# Side-chain swaps in a minibinder against a MarR-family regulator

The starting design is a helical minibinder of 76 residues, modelled against a MarR-family DNA-binding transcriptional regulator from Saccharopolyspora.

Target sequence: MAAGDVAASPPLTRTLARAARAVTASVEQVVRPEGLTFDQWLVVETLAAEGSLAMAELGERTMITGPTLTRLVDRLVTTALVYREVDPADRRKVMVHLSRRGEALHRAVAPKVAEVEQHLLGGLKRAGAVLEALEGMAER

Starting design: MTKREKRDEILRRVVARLPGLSEGQIRRLRRIIGYLVFLGMSAEEALRYYGDVPNSEAVLAAMREALEEVEREEAA

Modelled complex:
Amino acid sequence: MAAGDVAASPPLTRTLARAARAVTASVEQVVRPEGLTFDQWLVVETLAAEGSLAMAELGERTMITGPTLTRLVDRLVTTALVYREVDPADRRKVMVHLSRRGEALHRAVAPKVAEVEQHLLGGLKRAGAVLEALEGMAER
Amino acid sequence: MTKREKRDEILRRVVARLPGLSEGQIRRLRRIIGYLVFLGMSAEEALRYYGDVPNSEAVLAAMREALEEVEREEAA
């Protein structure tokens, strides 16, 4: 039924997915010349804002799961942006730390990402309310 | 105190000075205060990255005062 298909779109899920892809693409244009994928930037940014985190916590905060997160952190270790430390009190806990090189990269890149984000927000009516709604949805 | 405890205490004092903040605004301030505590940024530098925080002069003053109070108490 062609007419019904055109009229019935699932606006929440599809809208969010498309918006996330567009925003991610815009941020990636800024971080990629600095040698980062978006997910690598997300890990670096999370450590910058939250401090050192166990791998499980980092997964929760980034919403990047298990093997994917391990591979991302491996790549960040290879480029010396983060390092791992096994918790001496609990050898099953692996802490992830932003290195000094990672801190320096964050300082160089964060203003560029902030500019992109502010530009995108400037195109939104009631941007503050939109951000609060999205944050509330993500923190459930 | 740990750096996380310091971040949380600074946040508590900032929120006390700025009544009426939404939960989302408090979460964004927590991130900004994280930059102060974990990276050693100044309050002014950290706020520039998240310029969508309303009433930025009042926020900046609250952050500076809270950071100074907590650091003074920590050194004592």
């Amino acid at each position: 039924m062609a007419a019904g298909d055109v009229a019935a779109s699932p606006p929440l899920t599809r809208t969010l997915a498309r918006a996330a892809r567009a925003v991610t693409a815009s941020v990636e244009q800024v971080v990629r010349p600095e040698g980062l994928t978006f997910d690598q930037w997300l890990v670096v940014e999370t450590l910058a804002a939250e401090g050192s985190l166990a791998m499980a916590e980092l997964g929760e905060r980034t919403m990047i799961t298990g093997p994917t997160l391990t591979r991302l952190v491996d790549r960040l270790v290879t480029t010396a942006l983060v390092y791992r430390e096994v918790d001496p009190a609990d050898r099953r806990k692996v802490m992830v730390h932003l290195s000094r090189r990672g801190e320096a990269l964050h300082r160089a890149v964060a203003p560029k990402v902030a500019e992109v984000e502010q530009h995108l927000l400037g195109g939104l009516k009631r941007a503050g309310a939109v951000l609060e709604a999205l944050e509330g949805m993500a923190e459930r | 105190m740990t750096k996380r405890e310091k971040r949380d205490e600074i946040l508590r004092r900032v929120v006390a000075r700025l009544p009426g903040l939404s939960e989302g605004q408090i979460r964004r301030l927590r991130r900004i205060i994280g930059y102060l505590v974990f990276l050693g940024m100044s309050a002014e530098e950290a706020l520039r990255y998240y310029g969508d925080v309303p009433n930025s002069e009042a926020v900046l003053a609250a952050m500076r005062e809270a950071l100074e109070e907590v650091e003074r108490e920590e050194a004592a």

The binder's second helix lays Tyr35, Phe38 and Leu39 over a patch around target Ala48 and Ala49, while its arginines pair with target glutamates. Binder Met41, in the following loop, and the third helix meet the target helix bearing Arg107 and Pro111. Both chains have a Glu45 at the interface.

All structures and outcomes here come from computation, and no affinity has been measured. Each step is compared with the parent, the best design up to that point.

## Histidine in place of Tyr50

Our calculations indicate that this swap is roughly neutral toward complex formation. Binder Tyr50 hydrogen-bonds to target Glu45, whereas histidine only grazes target Gln118, so that bond appears dispensable. The parent keeps tyrosine.

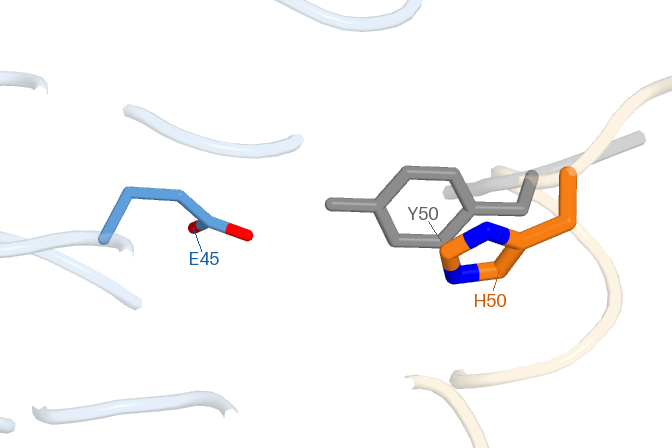
Histidine (orange) in place of binder Tyr50 (gray), with target Glu45 in blue. Dashes in these pictures mark polar contacts in a single prediction; the text follows the consensus of the predictions, so the two can differ.

## Alanine in place of Phe38

With alanine here, the binder is expected to bind far less tightly, and the swap is dropped. The parent's ring covers target Ala49, Glu50 and Gly51, where a helix gives way to a loop. The variant cannot be placed reliably, probably because a methyl group covers too little of this surface.

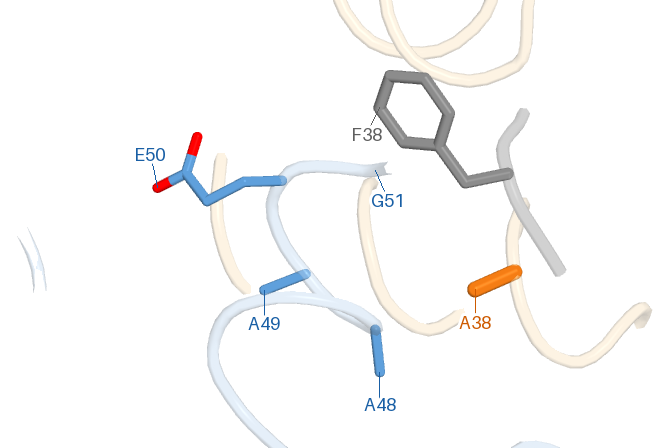
Alanine in place of Phe38, beside target Ala48 through Gly51.

## Phenylalanine in place of Tyr49

For this swap the predicted binding verdict is neutral, and the parent stands. Either ring rests on target Pro111, suggesting that the hydroxyl adds little to this nonpolar contact.

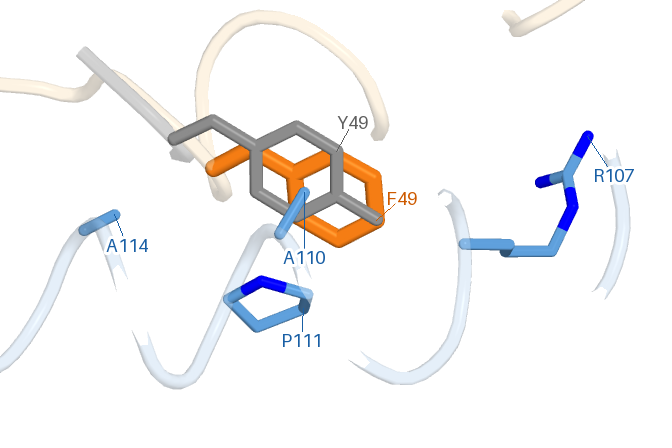
Phenylalanine in place of Tyr49, with target Arg107, Ala110, Pro111 and Ala114.

## Methionine in place of Tyr49

Methionine is likely neutral for binding too, and is not kept. It lies against target Ala110 instead of Pro111, so a flexible hydrophobic chain seems able to stand in for the ring.

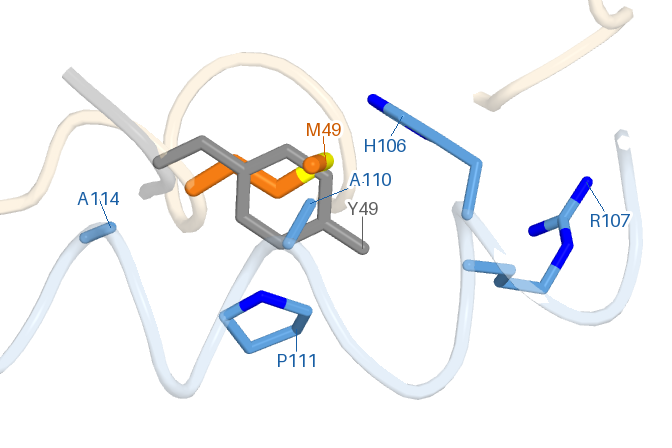
Methionine in place of Tyr49, near target Ala110 and Pro111.

## Asparagine in place of Arg31, phenylalanine in place of Tyr35

Calculations indicate that this pair strongly disfavors complex formation, so it is discarded. In the parent, target Glu45 takes a salt bridge from binder Arg31 and a hydrogen bond from Tyr35. Removing both charge and hydroxyl may explain why no dependable pose emerges, though the two effects cannot be separated.

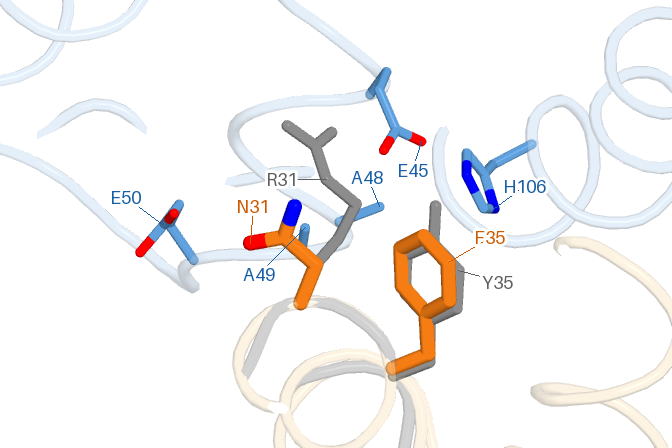
Asparagine and phenylalanine in place of Arg31 and Tyr35, overlaid on the parent's pose near target Glu45, Ala49 and His106.

## Leucine in place of Glu45

With leucine replacing its own Glu45, the binder is expected to bind much more weakly, and glutamate stays. That acid forms a salt bridge from the third helix to target Arg107. Leucine cannot pair with a charge, a plausible reason why the variant's placement becomes uncertain.

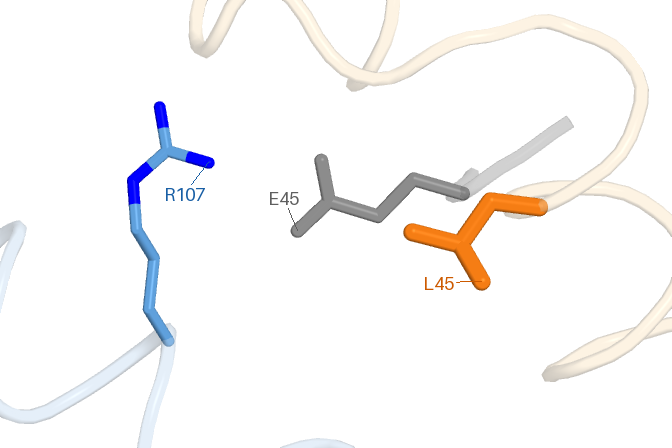
Leucine in place of binder Glu45, with target Arg107.

## Asparagine in place of Ser22

The computed verdict on this loop swap is neutral, leaving the parent unchanged. Serine's hydrogen bond to target Glu132 becomes simple packing. Binder Arg27 also stops packing against target Glu139, and binder Arg28 loses its salt bridge to target Glu135. This part of the interface appears forgiving.

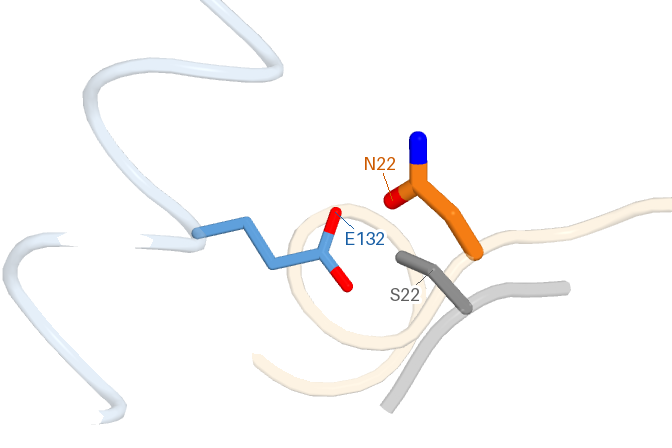
Asparagine in place of Ser22, with target Glu132.

## Arginine in place of Lys6, tryptophan in place of Tyr35

Together these swaps are likely very detrimental to binding, and neither is kept. Binder Lys6 has no lasting target contact, while Tyr35 fits among target Glu45, Ala48, Ala49 and His106. The bulkier indole is the likelier cause, but it is not tested alone and the variant has no trustworthy pose.

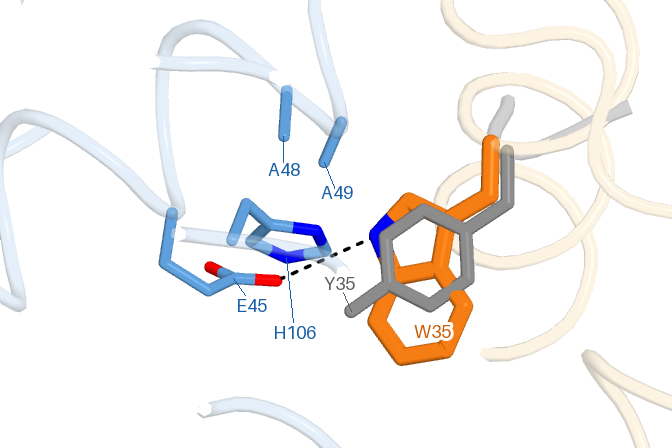
Tryptophan in place of Tyr35, with target Glu45, Ala48, Ala49 and His106.

## Histidine in place of Gln25, isoleucine in place of Gly34

Our calculations weigh heavily against this pair, and the parent stands. Binder Gln25 only brushes target Glu132, as Gly34 does target Ala48 and Ala49. A branched side chain might hold the helix away from those alanines, although an unresolved pose and the second swap leave the cause open.

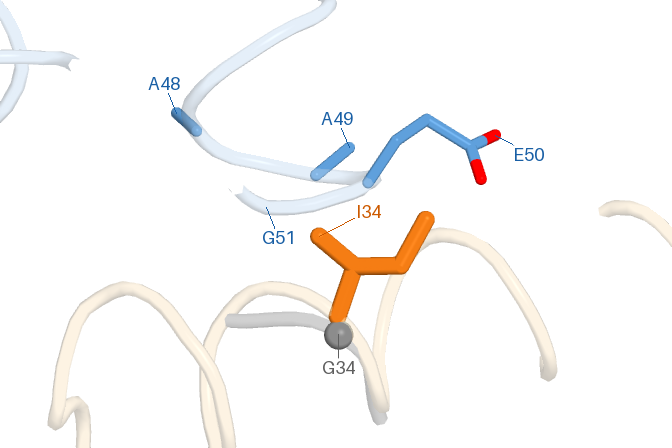
Isoleucine in place of Gly34, overlaid on the parent's pose beside target Ala48 through Gly51.

## Leucine in place of Tyr35, tryptophan in place of Glu45

With both swaps, the binder is expected to bind far less tightly, so they are dropped. Leucine cannot supply tyrosine's hydrogen bond to target Glu45, and tryptophan cannot form the salt bridge to target Arg107. Either loss could account for the lack of a settled pose.

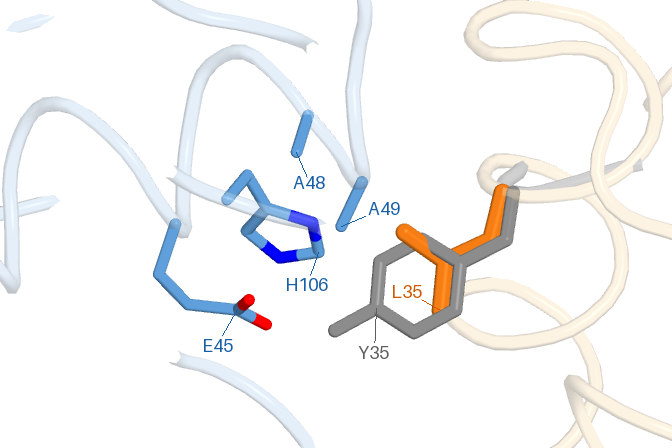
Leucine in place of Tyr35, overlaid on the parent's pose with target Glu45, Ala48, Ala49 and His106.

## Lysine in place of Leu39

The predicted verdict on lysine is strongly unfavorable, and leucine stays. Leu39 sits against target Ala48 and Glu103. Lysine might seem a partner for that glutamate, yet no convincing complex results. Burying a positive charge near target Arg107 may cost too much.

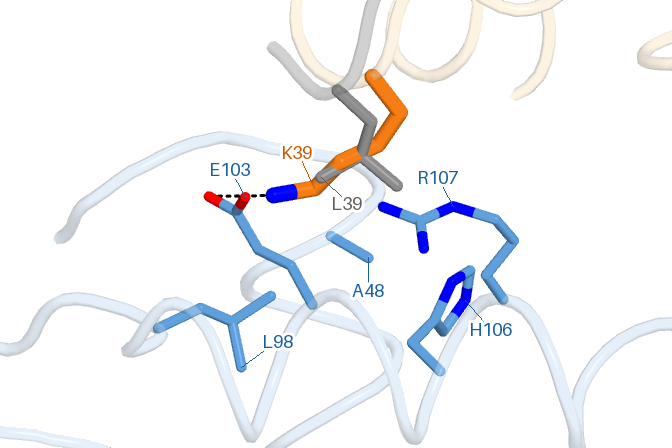
Lysine in place of Leu39, with target Ala48, Leu98, Glu103, His106 and Arg107.

## Tryptophan in place of Gly34

This swap is likely highly detrimental to binding and is discarded. Glycine lies just within reach of target Ala48 and Ala49, and tryptophan alone is enough to leave the docking uncertain. As the isoleucine variant hints, there is probably no room for bulk here.

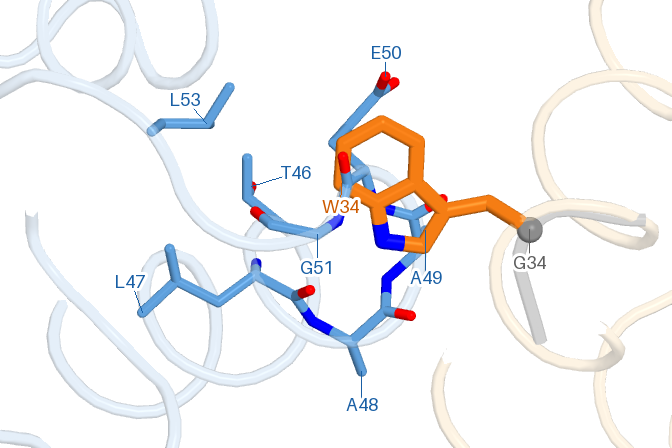
Tryptophan in place of Gly34, overlaid on the parent's pose with target Thr46 through Gly51 and Leu53.

## Alanine in place of Met41

Calculations indicate that alanine favors complex formation, and this variant becomes the parent. Methionine leans on target Arg107, while alanine makes no persistent contact. Elsewhere, binder Arg31 gains a salt bridge to target Glu50 and binder Tyr49 reaches target His106, although Tyr35 stops packing against target Glu45. The benefit may be indirect, through neighbors settling differently.

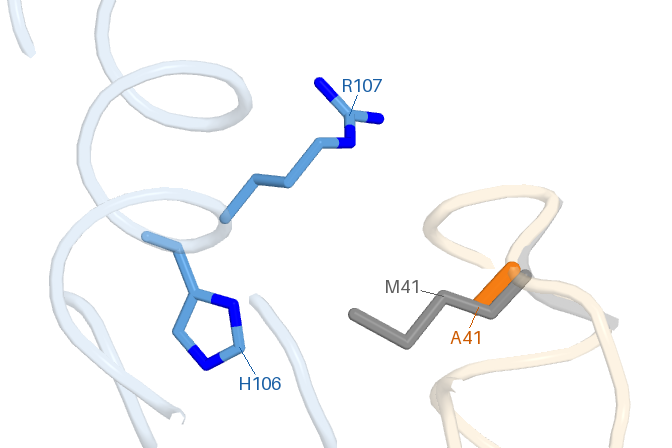
Alanine in place of Met41, with target His106 and Arg107.

## Valine in place of Tyr49

With valine here, the binder is expected to bind less tightly, so tyrosine stays. In this parent the ring spans target His106, Arg107, Ala110 and Pro111. Valine reaches only Ala110, and the lost coverage presumably goes uncompensated.

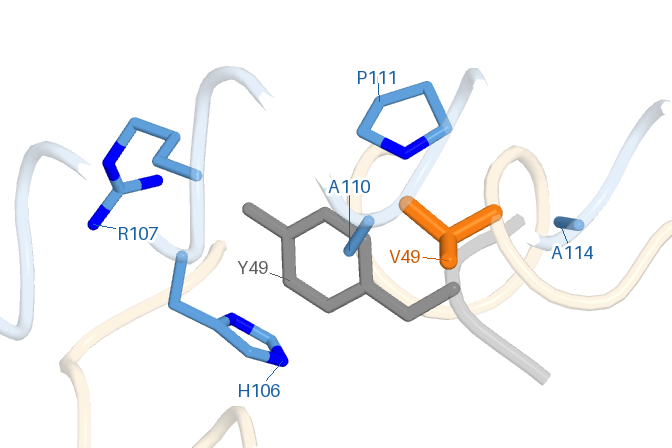
Valine in place of Tyr49, with target His106, Arg107, Ala110 and Pro111.

## Glutamate in place of both Arg4 and Arg31

The computed verdict on this double charge reversal is strongly unfavorable, and it is dropped. Binder Arg4 hydrogen-bonds to the backbone of target Ser52, and Arg31 pairs with target Glu45 and Glu50. Repulsion from those acids could explain why the variant finds no clear position, but neither swap is isolated.

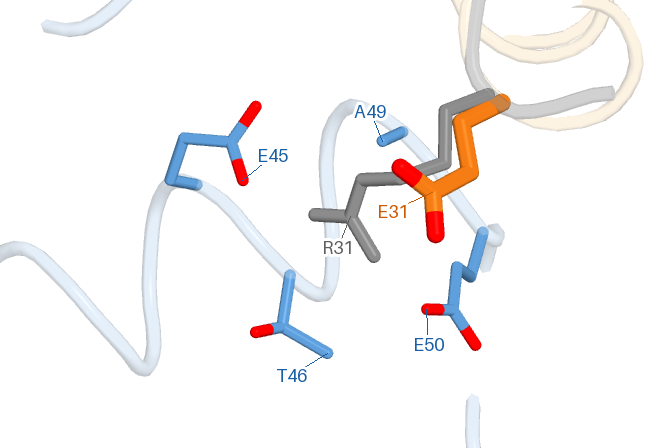
Glutamate in place of Arg31, overlaid on the parent's pose with target Glu45, Thr46, Ala49 and Glu50.

## Valine in place of Leu39, tyrosine in place of Ala41

This pair is likely beneficial for binding, and both swaps pass into the parent. Valine keeps leucine's contacts with target Ala48 and Glu103 and trades His106 for Arg107. Unlike alanine, tyrosine packs against target His106 and Arg107, hydrogen-bonding to the histidine's side chain and backbone.

The backbone of binder Gly40 also bonds to target Arg107, and Tyr35 regains its packing against target Glu45. Binder Tyr49 leaves target His106 and gains Ala114, while Arg31 loses its bridge to target Glu50. The loop's new hydrogen bonds plausibly drive the gain, but the credit belongs to the pair.

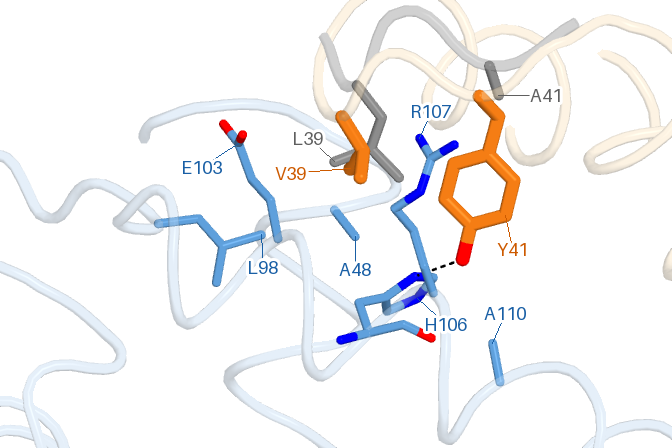
Valine and tyrosine in place of Leu39 and Ala41, with target Ala48, Glu103, His106 and Arg107.

## Valine in place of Tyr49, alongside Val39 and Tyr41

Our calculations indicate that valine now favors complex formation, and it is kept. It holds target Ala110 and Pro111 while giving up Ala114. Binder Arg31 recovers its bridge to target Glu50, and Val39 exchanges packing against target Arg107 for a backbone hydrogen bond to it.

The same swap thus has opposite predicted effects in different parents. With binder Tyr41 covering target His106 and Arg107, a large residue at position 49 is probably no longer needed.

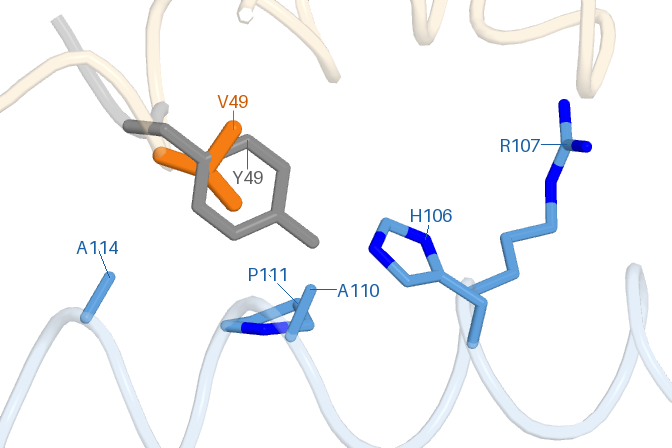
Valine in place of Tyr49, with target Ala110, Pro111 and Ala114.

## The resulting design

The best design carries valine in place of Leu39, tyrosine in place of Met41 and valine in place of Tyr49. Its interface is confidently modelled and is predicted to be far better than the starting one.

Final sequence: MTKREKRDEILRRVVARLPGLSEGQIRRLRRIIGYLVFVGYSAEEALRVYGDVPNSEAVLAAMREALEEVEREEAA

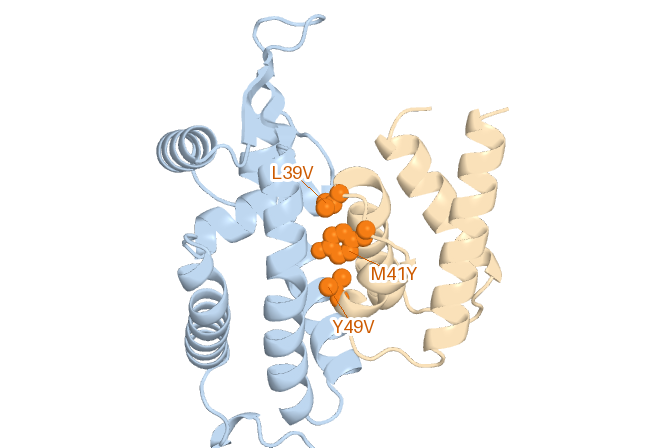
The final complex, with the target pale blue, the binder pale orange and the changed side chains as orange spheres.

## What this target wants

Around target Ala48 and Ala49, the predictions favor a close-fitting binder helix with glycine at 34, tyrosine at 35, phenylalanine at 38 and an aliphatic residue at 39. Binder arginines suit the target's acids, with Arg31 facing Glu45 and Glu50, and Arg27 facing Glu135 and Glu139. Binder Arg4 adds hydrogen bonds to the target backbone.

At target His106 and Arg107, they favor an acid at binder position 45, backbone hydrogen bonds from 39 and 40, and Tyr41 together with Val39. Position 49 suits a hydrophobic side chain, with valine preferred only once that pair is present. Binder positions 22 and 50 tolerate the swaps tried.

The models argue against bulk at binder position 34, trimming Phe38, lysine at 39 and removing the charge at 45. Replacing Arg31 or Tyr35 also looks risky, though that evidence comes entirely from paired swaps.